The target was a thioredoxin family protein from Bacteroidales, possibly a single domain of a longer chain. Its site combined two helical stretches with a nearby strand and loops, and the binder was a 118-residue nanobody.

Target sequence: MYNTLTTVQTRAVVLVSSLEEFKSYLNTSLVAVCFTATWSGPCKMYKPIYHKVSEKYTASVCRFLEVDVDESPELAELFNVVKVPTTIIIKNGEVVAQALGILTEAALTELIESYKVK

Starting nanobody: QVQLVQSGGGLVQAGGSLRLSCAASVRLSSLIYMGWYRQAPGKQRELVADIFNNGGTYYADSGKGRFTISRDNAKNTVYLQMNRLKPEDTAVYYCHAQERGDPDGNAWGQGTQVTVSS

In silico complex, binder last:
Amino acid sequence: MYNTLTTVQTRAVVLVSSLEEFKSYLNTSLVAVCFTATWSGPCKMYKPIYHKVSEKYTASVCRFLEVDVDESPELAELFNVVKVPTTIIIKNGEVVAQALGILTEAALTELIESYKVK
Amino acid sequence: QVQLVQSGGGLVQAGGSLRLSCAASVRLSSLIYMGWYRQAPGKQRELVADIFNNGGTYYADSGKGRFTISRDNAKNTVYLQMNRLKPEDTAVYYCHAQERGDPDGNAWGQGTQVTVSS
Repeated sequence: MYNTLTTVQTRAVVLVSSLEEFKSYLNTSLVAVCFTATWSGPCKMYKPIYHKVSEKYTASVCRFLEVDVDESPELAELFNVVKVPTTIIIKNGEVVAQALGILTEAALTELIESYKVK
Repeated sequence: QVQLVQSGGGLVQAGGSLRLSCAASVRLSSLIYMGWYRQAPGKQRELVADIFNNGGTYYADSGKGRFTISRDNAKNTVYLQMNRLKPEDTAVYYCHAQERGDPDGNAWGQGTQVTVSS
């Protein structure tokens, strides 16, 4: 008997490096996007928080993306992101929240929960 | 099913301008984004420009600075203004849209030929 176990190793956070790839995620009901840069101390501090929160949700509930603003400046420009880290929440293809700076685990979770149901 | 009907296009001398139009059968607010791709003979279809529901725009390098994407929500129509056209802009241009809330809900226009003579 074949083992047809589809163990989906759902990466909790997906690094997105192109507009085409980014567009493929927009039809998820809820998407979080973290704009980041490797040179940023605040981004290094935020990364473990962002990843930890992402583990609370399946991809079908909320997809967590990461965009490096130096690798993909066009994505930062699309959303007028001028500082890192910046967290954007997109619901059904529409930006519903944009938060500058480091969010605590509780603040990020609360932000996501406020849009998850509605 | 979203229907996209294109108009515009044609033959123009290098340095000239054309405006492409794409009318959607639905309100633009029900779409995540609309835009144009183009395909020259023997080449892969490539993205030219997108406009997102939030008004954000993206331009591929090939047309950046020469092409402008815009929309008229009252007419459910998106426009591509192409200025300072070059022979290498010769292609079939296809309007594309992604419907909100349906990952398989993308639509394509019928295509319009743009020919730029030297």

All structures and binding effects here were computed, not measured, and could be mistaken. Numbering runs sequentially along each chain, with no antibody scheme, and every replacement was in the binder.

At the start, the binder's D50 formed a salt bridge with target K23, while its Y33, F52 and Y58 covered a patch including target L19, L26 and L78. Each step was made on the best design so far, the incumbent, and compared with it.

The first step was D to N at position 50 with R to E at 100, and our model estimated that it greatly diminished binding. No reliable complex emerged. Asparagine lacks the charge that paired with target K23, and glutamate cannot donate arginine's hydrogen bond to the target's N92 backbone, so either could have been responsible.

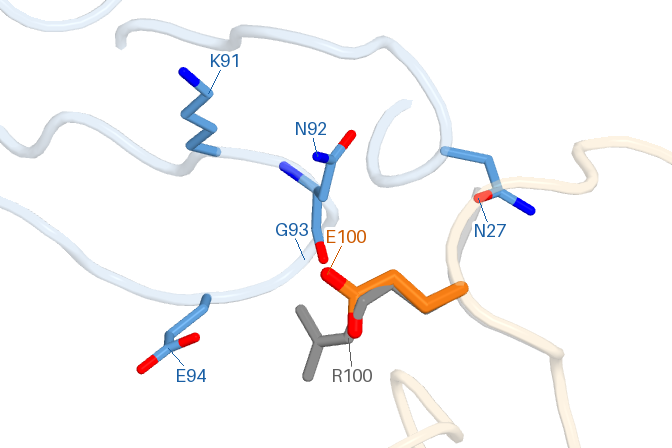
R to E at 100 is overlaid on the earlier pose near target N92 and E94, with the old side chain gray, the new one orange and target residues blue. In every panel, a dashed line is a polar contact in that particular model; only those that persist from model to model count as bonds in the text.

Adding R to I at 100 and G to T at 101 was expected to make binding much weaker. The model could not place this variant with confidence. Isoleucine offered no side-chain donor for target N92, and although G101 had no steady contact, threonine may have restricted the CDR3 loop.

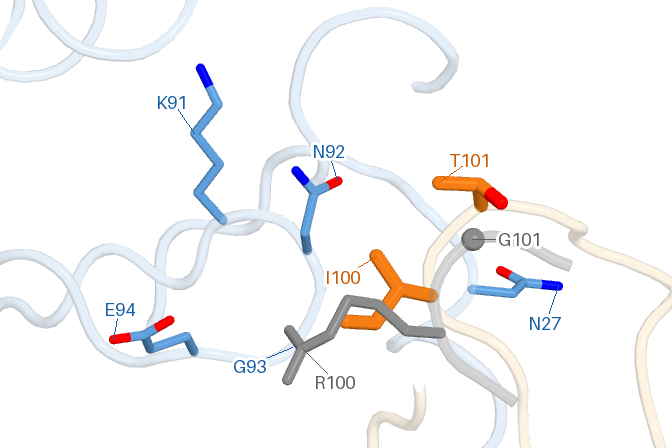
R to I at 100 and G to T at 101 are shown near target N27, N92 and E94.

Per the model, Y to S at 33, G to F at 56 and R to L at 100 probably impaired recognition severely. The binding geometry was again unresolved. Serine removed a ring from target K23 and L26, phenylalanine added bulk beside target L78, and leucine gave up arginine's hydrogen bond.

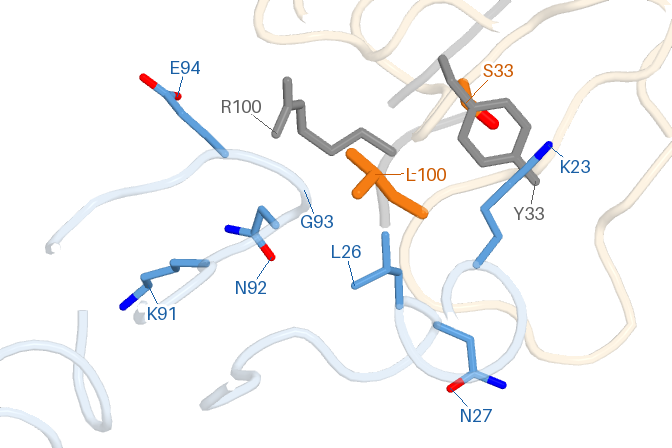
Y to S at 33 and R to L at 100 appear with target K23, L26 and N92.

With F to M at 52, G to F at 56 and Y to F at 58, the complex was predicted to form far less readily. There was no trustworthy structure to inspect. The binder's F52 had spanned target L19, K23, L26 and L78 in CDR2, and flexible methionine may have filled that space poorly, though its companions could also have hurt.

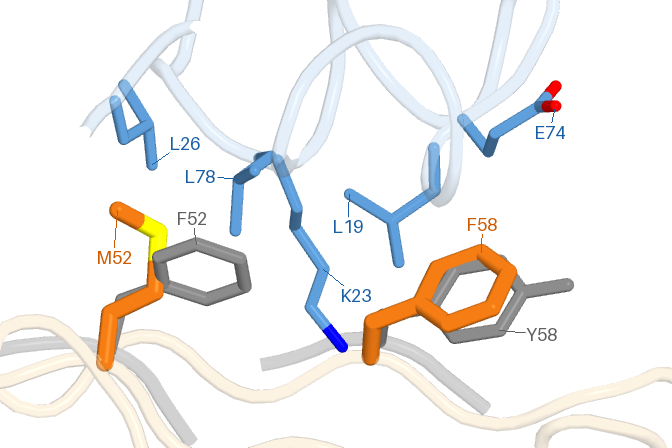
F to M at 52 and Y to F at 58 are drawn with target L19, K23, L26, E74 and L78.

Our model estimated that F to I at 52 with T to A at 57 sharply diminished binding. This variant also lacked a dependable pose. Since T57 had only grazed target L78, the likelier cause was swapping a broad, flat ring for a shorter, branched side chain.

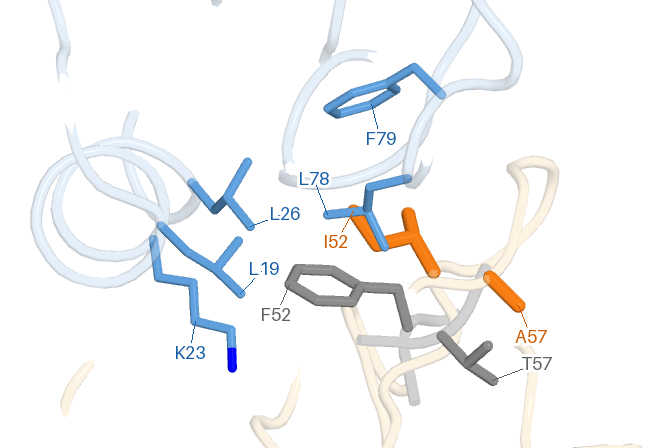
F to I at 52 and T to A at 57 are shown by target L19, L26 and L78.

Adding Y to F at 33 and N to F at 54 was expected to make binding tighter. F33 kept tyrosine's contacts with target K23 and L26. Where N54 had merely brushed target L78 and F79, F54 rested against both and reached V95. Covering that hydrophobic patch plausibly outweighed the binder's P103 losing touch with target N27. This became the incumbent.

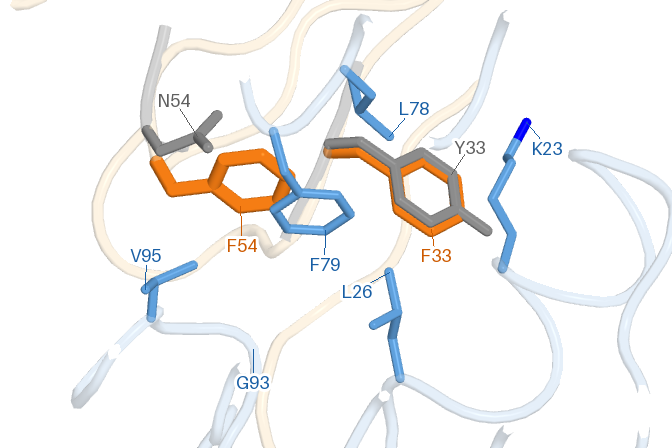
Y to F at 33 and N to F at 54 appear with target K23, L26, L78, F79 and V95.

Per the model, T to W at 57 with R to Y at 100 probably impaired recognition. Tryptophan still only skimmed target L78. Tyrosine hydrogen-bonded to target S29 and N92 but sacrificed a salt bridge that R100 made with target E94 in this incumbent. The binder's F52 also left target L19, so the new bonds may not have repaid the losses.

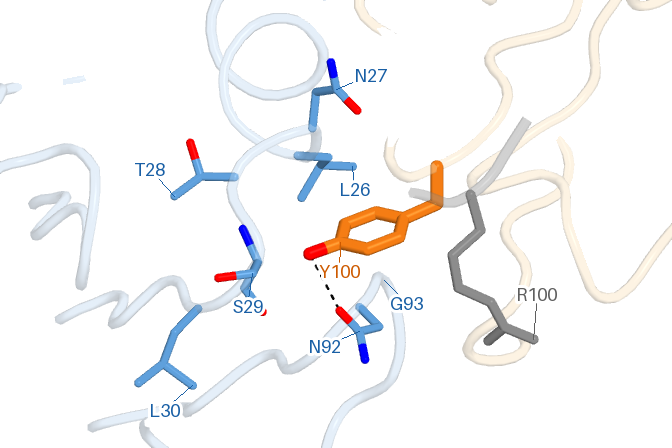
R to Y at 100 is drawn near target S29 and N92.

With N to S at 53 and F to N at 54, the complex was predicted to form less readily. Serine lost N53's hydrogen bond to target E94. Asparagine bonded to the target's L78 backbone but no longer covered L78, F79 and V95, which suggested that this patch preferred a nonpolar partner.

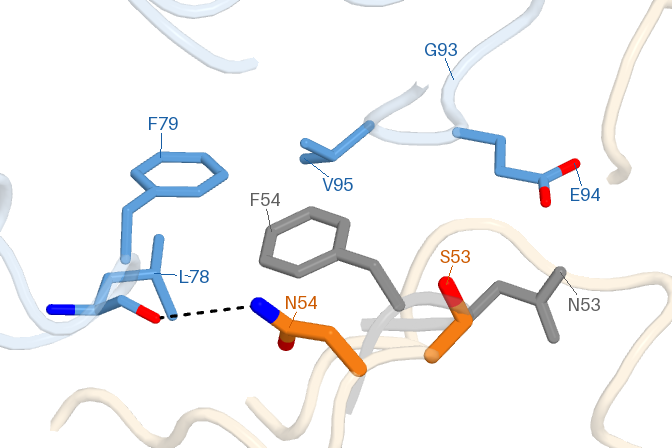
N to S at 53 and F to N at 54 are shown with target L78, F79, E94 and V95.

Our model estimated that I to M at 32 with N to Y at 53 boosted binding. Methionine kept isoleucine's contacts with target L26, N27 and G93. Tyrosine traded the hydrogen bond to target E94 for ring contact with G93 and E94, perhaps because glycine leaves room for a flat side chain. The binder's R100 lost its salt bridge, but its K64 gained one with target E77 and its Q98 bonded to target N27. Both replacements were carried forward.

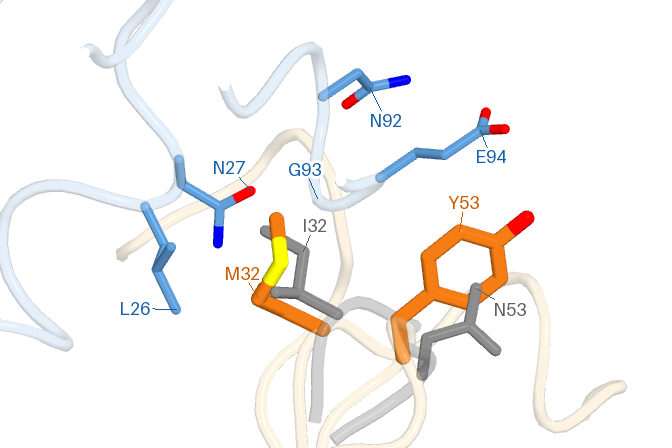
I to M at 32 and N to Y at 53 appear beside target L26, N27, G93 and E94.

Adding F to Y at 52 and P to F at 103 was expected to make binding far weaker. No convincing arrangement was found. A hydroxyl may have been hard to accommodate among the target's leucines, or replacing the proline beside target N27 may have reshaped CDR3.

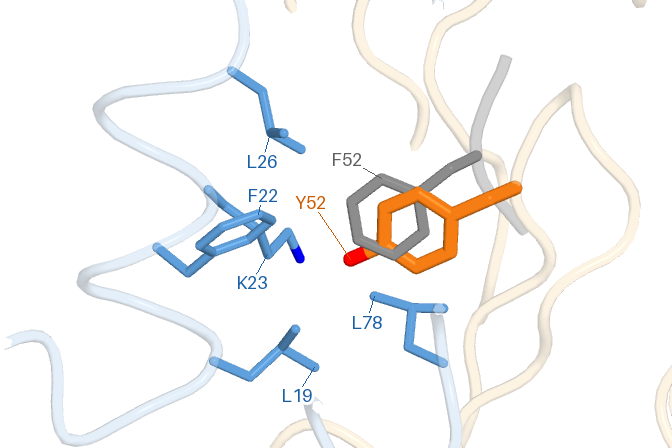
F to Y at 52 is drawn with target L19, K23, L26 and L78.

Per the model, Y to F at 58, R to Y at 100 and D to R at 102 probably impaired recognition badly. F58 retained target L19 and E74, Y100 bonded to target T28, S29 and N92, and R102 lost aspartate's light contact with target N27. Meanwhile, the binder's M32 and Y53 lost target G93, and its Y37 lost a hydrogen bond to target E20. The new CDR3 contacts may have come at the expense of the fit elsewhere.

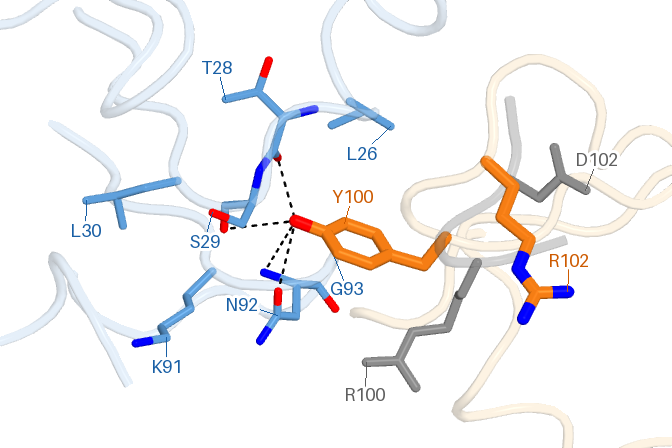
R to Y at 100 and D to R at 102 are shown near target T28, S29 and N92.

With G to L at 56, Y to N at 58 and R to L at 100, the complex was predicted to form much less readily. Its structure remained uncertain. Possible causes included crowding beside target L78, removing the ring from target L19 and E74, and losing the bond to target N92.

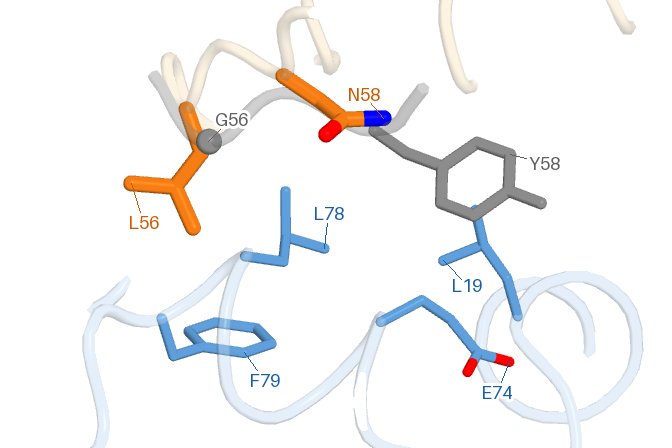
G to L at 56 and Y to N at 58 appear with target L19, E74 and L78.

Our model estimated that D to E at 50, E to L at 99 and P to S at 103 boosted binding. The longer glutamate kept the salt bridge and also lay against target K23, which may have offset approaching the like charge of target E20. L99 and S103 only brushed target N27, where their predecessors had made a backbone hydrogen bond and closer contact, respectively. No single replacement could be credited, and all three entered the incumbent.

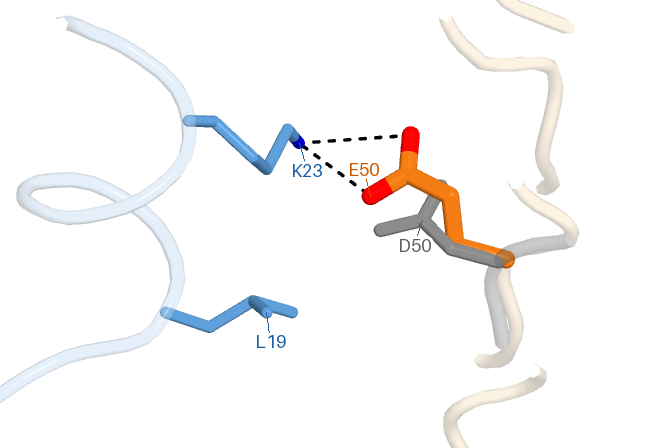
D to E at 50 is drawn beside target L19 and K23.

Adding F to E at 33 and S to L at 103 was expected to make binding much weaker. The model settled on no credible pose. S103 had hardly engaged target N27, so suspicion fell mainly on putting a charge where a ring had covered target L26, even with K23 nearby.

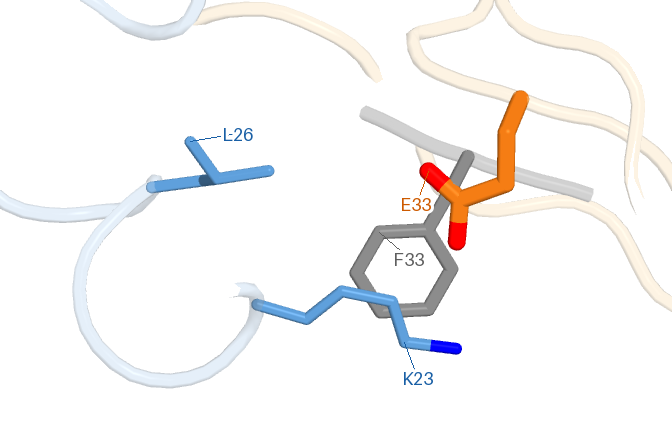
F to E at 33 is shown with target K23 and L26.

Per the model, Y to R at 58 with D to L at 102 probably impaired recognition heavily. The docking was too uncertain to interpret. Arginine might have suited target E74 but was perhaps a poor cover for L19, while leucine removed a charge near target N27.

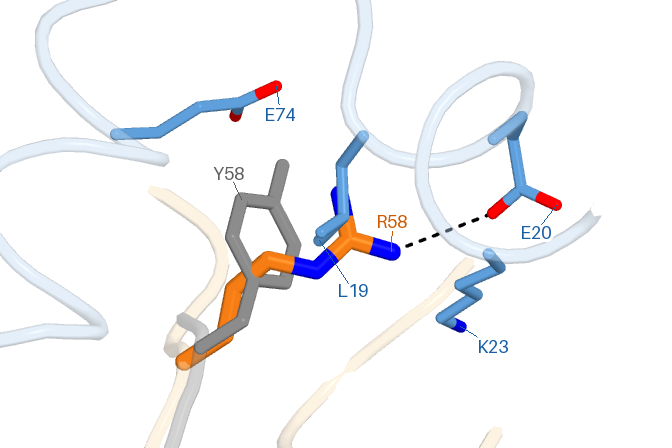
Y to R at 58 appears among target L19, E20, K23 and E74.

With E to D at 50 and F to R at 54, the complex was predicted to form far less readily. The pose shifted, with D50 still bridging to target K23 but R54 keeping only V95 of the hydrophobic patch. The binder's F52 lost target L19 and K23. Aspartate had served in earlier incumbents, making arginine the likelier problem.

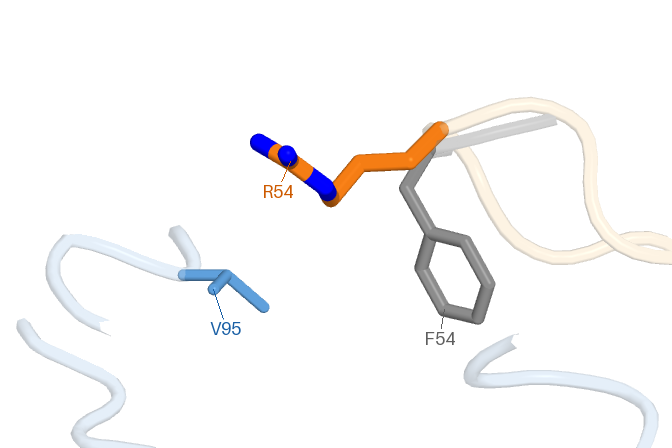
F to R at 54 is shown by target V95, with the old binder overlaid on the new pose.

Our model estimated that F to Y at 33 with F to T at 54 greatly diminished binding. Threonine bonded to the target's L78 backbone and touched F79, but no longer reached V95. The binder's Y33 and F52 both lost target L26. Tyrosine at 33 had reached L26 in the starting design, which pointed more toward the loss of the ring at 54.

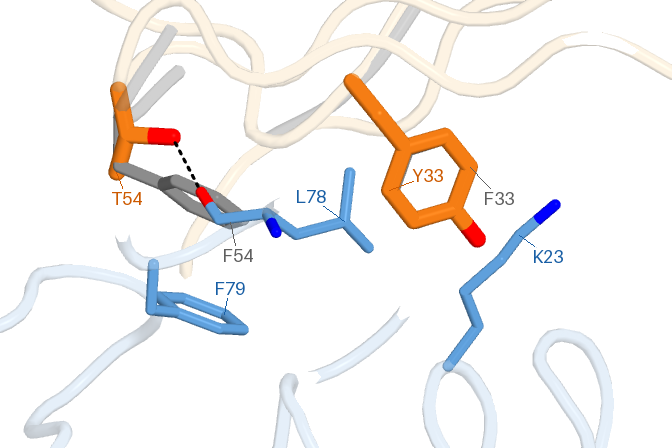
F to Y at 33 and F to T at 54 appear near target K23, L78 and F79, with the old binder overlaid on the new pose.

Adding L to I at 31 and M to I at 34 was expected to make binding tighter. Neither CDR1 position touched the target steadily before or after, so contacts did not explain the gain. Both replacements were kept.

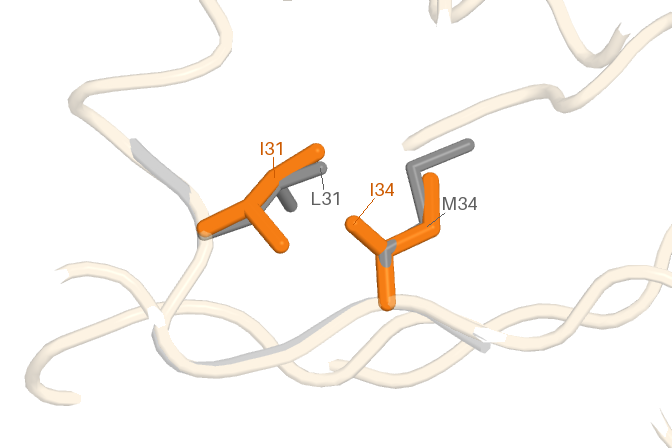
L to I at 31 and M to I at 34 are shown, with no target residue close enough to draw.

That variant was the overall best, with a confidently modelled interface and much better predicted binding than the start.

Final nanobody: QVQLVQSGGGLVQAGGSLRLSCAASVRLSSIMFIGWYRQAPGKQRELVAEIFYFGGTYYADSGKGRFTISRDNAKNTVYLQMNRLKPEDTAVYYCHAQLRGDSDGNAWGQGTQVTVSS

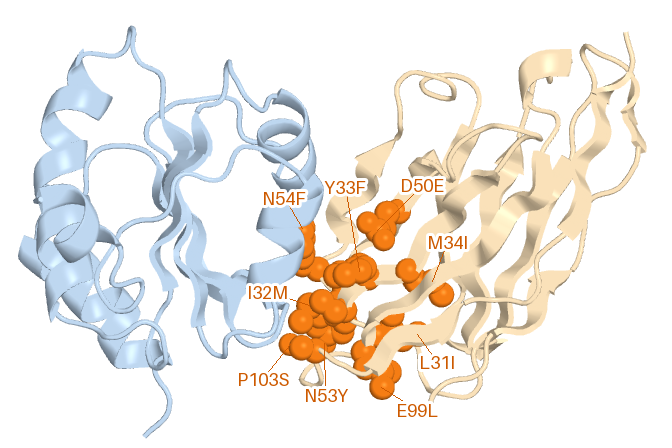
The final complex has the target in pale blue, the binder in pale orange and side chains differing from the start as orange spheres.

Overall, the predictions favored aromatic cover for the target's hydrophobic surface: F33 over target K23 and L26, F52 among L19, L26 and L78, Y58 against L19 and E74, and F54 on L78, F79 and V95. Around that core, they favored M32 and Y53 near target G93, an acid at 50 for target K23, K64 opposite target E77, and R100 bonding to the target's N92 backbone. The binder's backbone at 99 and 101 also bonded to target N27 in the final model.

They disfavored small or charged side chains at 33, polar ones at 54, bulk at 56, loss of the ring at 58, and every substitute tried for F52 or R100. Because replacements always came in groups, these preferences remained inferences.